# Fitting a minibinder to a DUF2480 family protein

This site on a DUF2480 family protein, from the candidate division Zixibacteria, poses a mixed chemical problem. Its helices expose methionine and tryptophan beside glutamate, arginine and lysine, and a neighboring strand offers both nonpolar side chains and polar backbone. A binder has to cover the oily surface without leaving polar groups cut off from water and unpaired.

Target sequence: MKVIDITSLVNGQIIQEEPFRQAVENFNWEQYKGKRVLVQGCGPVPIPTWAYMMVTAKLSQYASSINYGEVKNPFLVFQSKKNGR

Starting minibinder, 72 residues: GPAEFEEGIRALAELLERAGVDPPLGRFVVFWLREEPDRENRRRILRAFAEEVVPPELGEEFDRARDLILAN

Modelled complex:
């Protein structure tokens, strides 16, 4: 399962809307194509609800699944429809 | 007010179901909209979701649901 740390998109800086939107637009989401992904926010930087939503909405176009929480206890929030349903 | 918020959430959930959005993702979005007290942050959540997952043919219906949600 691949892990994405949201704070890595801004190199640990404070998350502000416009800079973060640019980081999301320029990020290589293709690396998550067809992968099971765990979304985390590691470190001291507060992560706004809308930042999590930007990442999750974007990942939903690439990943086979999106999980939150811990590697050993993930919580599923999205599953790709492989059979077209 | 609170009544408009609940109507908007209901409208959004119904729209996402018709659009074929994966049910856990729909519930995740609703959860965060309920947990976010700041109107402008709710607008940002809705914008992020619409840009990536709402089909253009459902845009007007989404806008109506959004306006109800933001009326609170």
């Amino acid at each position: 399962m691949k892990v994405i740390d949201i704070t890595s998109l801004v190199n640990g800086q404070i998350i502000q809307e416009e800079p973060f939107r640019q980081a999301v637009e320029n990020f290589n989401w293709e690396q998550y194509k067809g992968k099971r992904v765990l979304v985390q926010g590691c470190g001291p930087v507060p992560i706004p609800t809308w930042a999590y939503m930007m990442v999750t909405a974007k990942l939903s176009q690439y990943a086979s699944s999106i999980n939150y929480g811990e590697v050993k206890n993930p919580f599923l929030v999205f599953q790709s429809k492989k059979n077209g349903r | 007010g609170p009544a408009e918020f609940e109507e908007g959430i209901r409208a959004l959930a119904e729209l996402l179901e018709r659009a074929g959005v994966d049910p856990p993702l729909g519930r995740f979005v609703v959860f965060w909209l309920r947990e976010e007290p700041d109107r402008e942050n709710r607008r940002r959540i809705l914008r992020a979701f619409a840009e990536e997952v709402v089909p253009p043919e459902l845009g007007e219906e989404f806008d109506r649901a959004r306006d109800l949600i933001l009326a609170n």

All structures and binding changes here are computed, and none has been confirmed by measurement. Each design is compared with its parent, the best design so far. Residues belong to the binder unless marked as the target's.

## 1. Asn41 to His, Arg47 to Phe

Both mutations lie in helix 3, where Asn41 hydrogen-bonds to target Trp50 and Arg47 rests against target Arg21 despite their like charges. For this pair, the model expects binding to fall. No reliable pose emerges, so contacts cannot explain the loss.

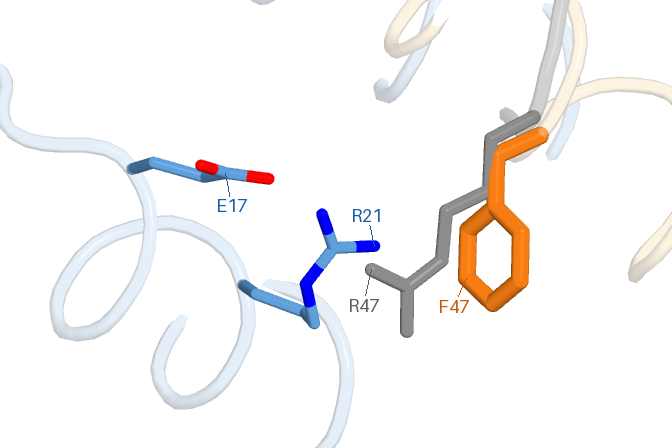
Arg47 to Phe near target Glu17 and Arg21, with the old side chain gray, the new one orange and target residues blue. Dashes in these pictures mark polar contacts in a single prediction; a bond that most other predictions lack is treated as absent in the text.

## 2. Ile45 to Phe, Arg47 to Gln

Ile45, in helix 3, nestles against target Thr49, Trp50 and Met53, while Arg47 borders target Arg21. This design is predicted to underperform the parent badly, and its placement is uncertain. A phenyl ring may crowd the space that isoleucine fills, although neither mutation is isolated.

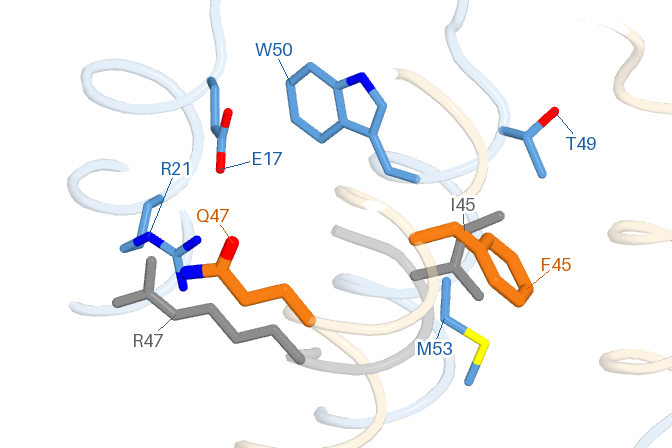
Ile45 to Phe and Arg47 to Gln, with target Glu17, Arg21, Thr49, Trp50 and Met53.

## 3. Asn41 to Ile, Phe49 to Arg

Asn41 bonds to target Trp50, and Phe49, also in helix 3, only grazes target Met53 and Ala57. Together the mutations are predicted to reduce affinity sharply, leaving no trustworthy pose. Losing a hydrogen-bonding amide could be costly, as could placing a charge beside nonpolar surface.

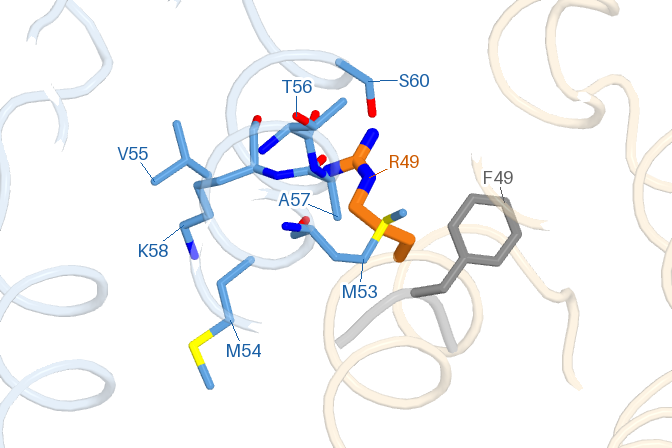
Phe49 to Arg, laid onto the parent's pose near target Met53 and Ala57.

## 4. Trp32 to Tyr, Val54 to Met

Trp32, in helix 2, touches target Thr49, while the loop residue Val54 has no lasting target contact. Given these mutations, the model expects improved binding, and both pass into the new parent.

Tyr32 reaches target Met53 as well as Thr49, whereas Met54 still lacks a steady partner. Phe49 settles against target Met53 and Ala57, and Arg43 gains a salt bridge to target Glu17. Meanwhile, Asp22 and Glu36 lose hydrogen bonds and Ile45 leaves target Thr49. The smaller ring may let the helices reseat, but the credit cannot be divided between the mutations.

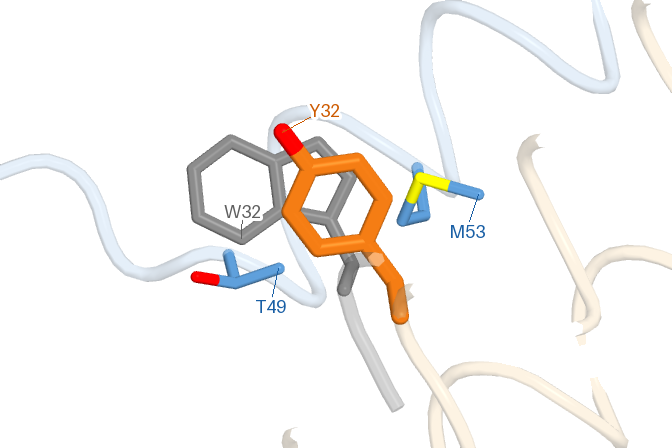
Trp32 to Tyr, with target Thr49 and Met53.

## 5. Arg47 to His

In this parent, Arg47 forms salt bridges with target Glu17 and Glu18 and lies against target Arg21. The model's estimate is that histidine weakens binding. His47 trades those contacts for a hydrogen bond to target Arg21, which loses its salt bridge with binder Glu51. Histidine may be unsettling the surrounding charged groups.

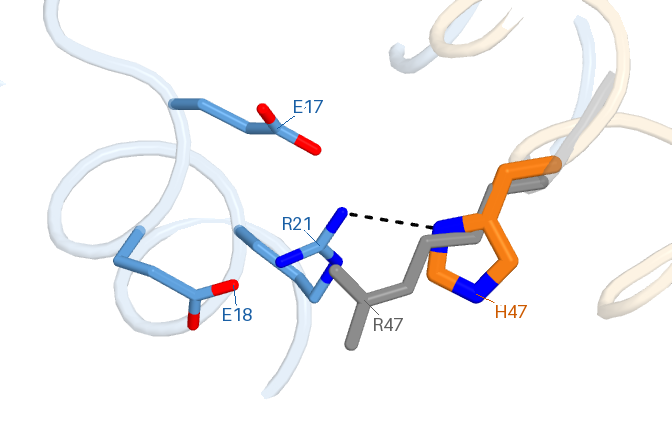
Arg47 to His, with target Glu17, Glu18 and Arg21.

## 6. Glu51 to Gly

Glu51, in helix 3, pairs its negative charge with target Arg21. For glycine, the model expects binding to fall steeply. Gly51 makes no stable target contact. Glycine also favors a flexible backbone, so a weakened helix may add to the cost of the missing salt bridge.

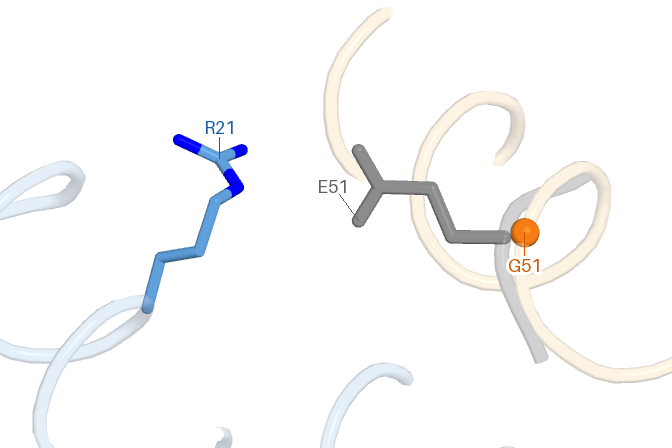
Glu51 to Gly, with target Arg21.

## 7. Arg44 to Ile

Arg44, in helix 3, lies along target Glu17 and Trp50 and forms a salt bridge with the glutamate. The isoleucine design is predicted to match the parent, which is retained. Ile44 touches both residues without the bridge. Elsewhere, Asp22 regains its hydrogen bond to the target Gln79 backbone, and Glu40 approaches the like charge of target Glu17. Covering surface may matter more than charge at position 44.

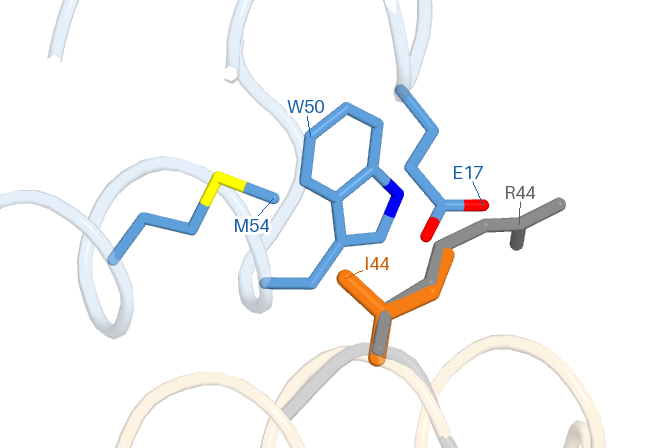
Arg44 to Ile, with target Glu17, Trp50 and Met54.

## 8. Ala48 to Leu, Glu52 to Asp

In helix 3, Ala48 meets target Met54, while Glu52 contacts target Ala57 and forms a salt bridge with target Lys58. Compared with the parent, this pair is predicted to reduce affinity greatly. No dependable pose is found. Leucine may be too large for alanine's space, though the shortened acid could also contribute.

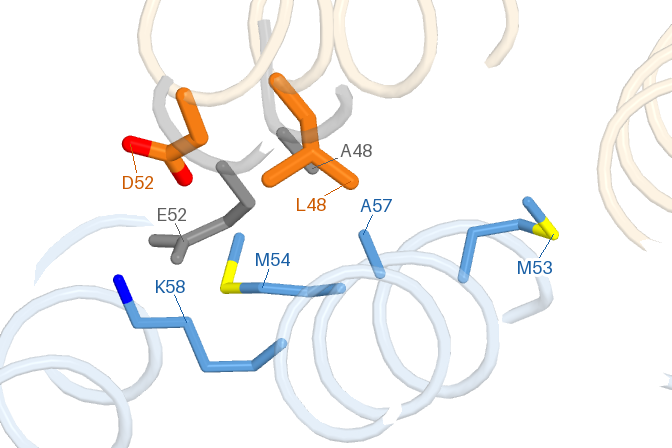
Ala48 to Leu and Glu52 to Asp, with target Met53, Met54, Ala57 and Lys58.

## 9. Asp22 to Asn, Glu52 to Ser

The loop residue Asp22 touches target Phe78 and Gln79, and Glu52 pairs with target Lys58. Given these neutral replacements, the model expects much diminished binding.

Asn22 keeps target Phe78 and hydrogen-bonds to the target Gln79 backbone. Ser52 keeps target Ala57 and makes a backbone hydrogen bond with target Gln61, but loses target Lys58. Phe28, Glu36 and Ile45 gain contacts, apparently without compensating. The lost salt bridge is a plausible cause, but is not tested alone.

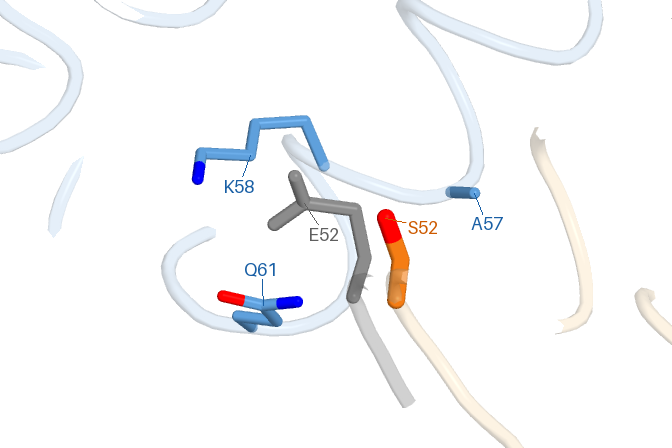
Glu52 to Ser, with target Ala57, Lys58 and Gln61.

## 10. Leu25 to Ile, Ile45 to Trp

Leu25, in helix 2, leans on target Phe78, and Ile45 on target Trp50 and Met53. The prediction is that these mutations weaken binding severely, and the model cannot place the binder with confidence. Tryptophan may overfill position 45, as suspected for phenylalanine, or isoleucine's branching near the backbone may fit position 25 poorly.

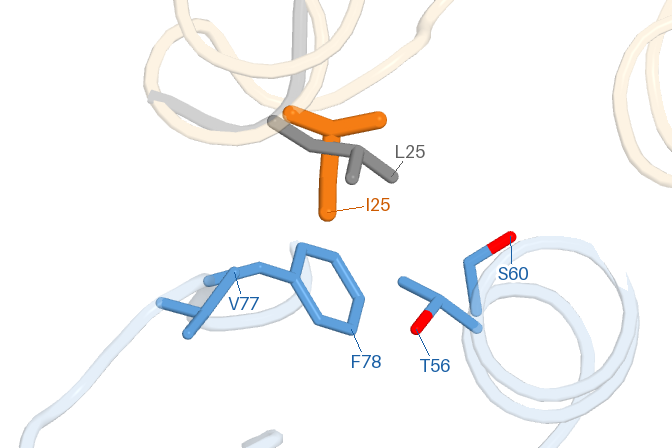
Leu25 to Ile, laid onto the parent's pose near target Thr56, Ser60, Val77 and Phe78.

## 11. Tyr32 to Leu

Tyr32 sits against target Thr49 and Met53. For leucine, the model expects binding to rise substantially, and this design becomes the parent.

Leu32 keeps both partners. Pro24 now touches target Leu76 and Val77, and Asp22 hydrogen-bonds to the target Gln79 backbone, although Phe28, Arg43 and Phe49 give up some contacts. A compact aliphatic side chain probably suits the threonine methyl and methionine chain better than a rigid ring, letting the binder settle against the target strand.

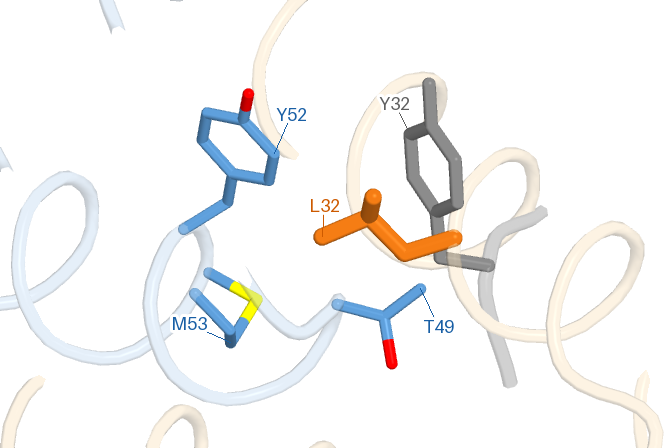
Tyr32 to Leu, with target Thr49, Tyr52 and Met53.

## 12. Glu36 to Leu

From its loop, Glu36 touches and hydrogen-bonds to target Thr49. The leucine design's computed standing is far below the parent's, with no credible pose. Leucine's side chain cannot accept a hydrogen bond, so the loop may lose a polar anchor.

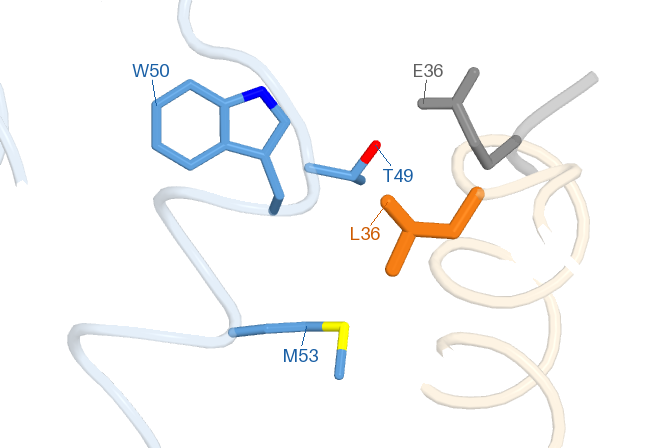
Glu36 to Leu, with target Thr49, Trp50 and Met53.

## 13. Arg44 to Tyr, Glu52 to Asp

Arg44 and Glu52 form salt bridges with target Glu17 and Lys58, respectively. These mutations are predicted to preserve affinity, and the parent stays.

Tyr44 covers target Glu17 and Trp50 without a charge. Asp52 keeps its bridge and adds a hydrogen bond to target Gln61. Glu51 loses its bridge to target Arg21 and nears target Glu25, suggesting that glycine's penalty in design 6 goes beyond charge. The tolerance of aspartate also points toward Leu48 as the trouble in design 8, although the parents differ.

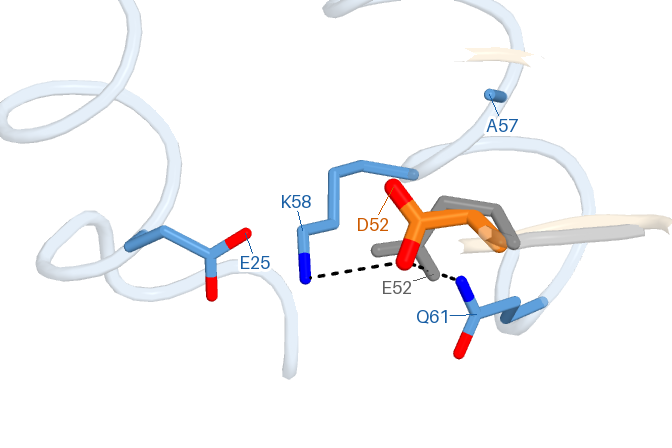
Glu52 to Asp, with target Glu25, Ala57, Lys58 and Gln61.

## 14. Glu36 to Asp

Glu36 links its loop to target Thr49. Given the shorter acid, the model expects essentially unaltered binding, and the mutation is not kept. Asp36 preserves both the contact and the hydrogen bond. Set beside design 12, this suggests that the polar group matters more than its reach.

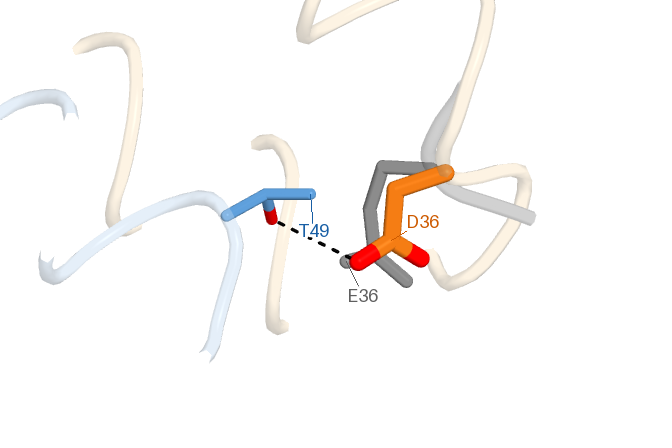
Glu36 to Asp, with target Thr49.

## 15. Leu32 to Trp, Phe49 to Tyr

Leu32 and Phe49 both touch target Met53, and Leu32 also meets target Thr49. The model's estimate is that this pair weakens binding greatly.

Trp32 exchanges target Met53 for target Tyr52, while Tyr49 touches target Met53 and Ala57. Packing is lost between Asp22 and target Gln79, Pro24 and target Leu76, and Glu36 and target Thr49. Bulk at position 32 may displace the binder, consistent with design 11, but the new hydroxyl at 49 could share the blame.

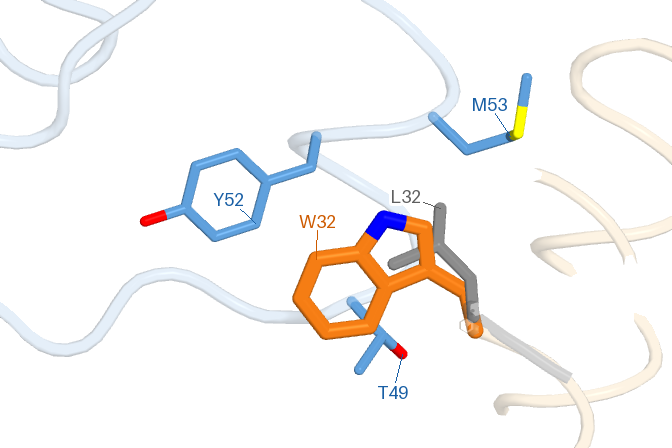
Leu32 to Trp, with target Thr49, Tyr52 and Met53.

## 16. Glu14 to Arg

Glu14, in helix 1, makes no persistent target contact. For this charge reversal, the model expects binding to hold, and the parent stays. Arg14 finds no partner either, probably because it lies too far from the interface.

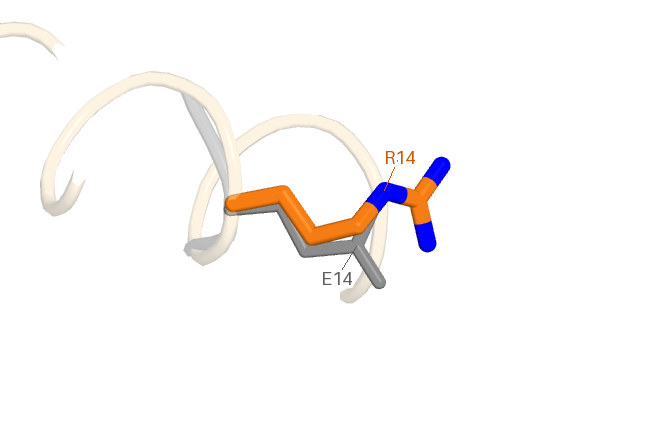
Glu14 to Arg, with no target residue close enough to draw.

## 17. Arg47 to Thr

Arg47 pairs with target Glu17 while resting beside the like charge of target Arg21. The threonine design is predicted to match the parent and is not carried forward. Thr47 has no steady contact with the target. Removing an attraction and a repulsion together may roughly cancel, which suggests that the loss in design 5 reflects histidine itself.

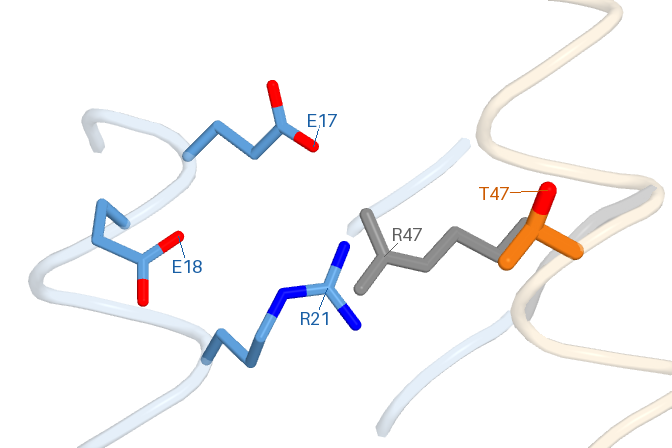
Arg47 to Thr, with target Glu17, Glu18 and Arg21.

## What this target wants

The best design is design 11, which differs from the start by Trp32 to Leu and Val54 to Met and is predicted to bind far better.

Final sequence: GPAEFEEGIRALAELLERAGVDPPLGRFVVFLLREEPDRENRRRILRAFAEEVMPPELGEEFDRARDLILAN

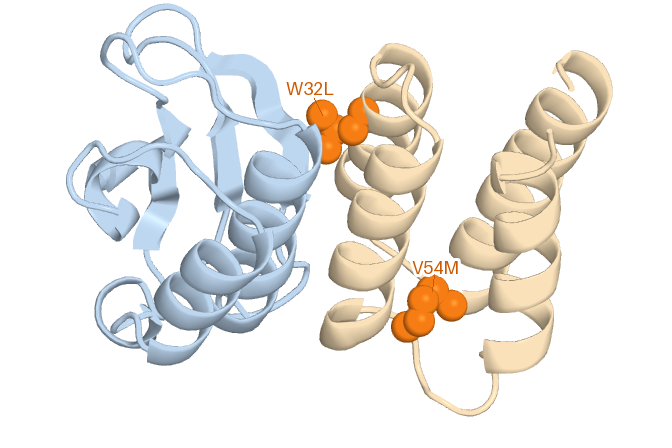
The final complex, with the target pale blue, the binder pale orange and the changed side chains, Leu32 and Met54, as orange spheres.

The predictions favor a closely fitted nonpolar center, with Val29, Leu32, Ile45, Ala48 and Phe49 gathered around target Met53. The clearest preference is for leucine over tyrosine at 32. Designs with larger residues at 45 or 48, or more polar ones at 49, fare poorly, though always alongside another mutation. Asp22, Pro24, Leu25 and Phe28 hold the target strand through packing and hydrogen bonds to its backbone.

Around that center, the predictions favor polar partners: an acid of either length at 36 for target Thr49, probably an acid at 52 for target Lys58, and tentatively Asn41 for target Trp50. Glu51 is worth keeping opposite target Arg21. Positions 14 and 44 tolerate the replacements tried, and 47 accepts threonine. The single mutations that the predictions warn against are leucine at 36, histidine at 47 and glycine at 51.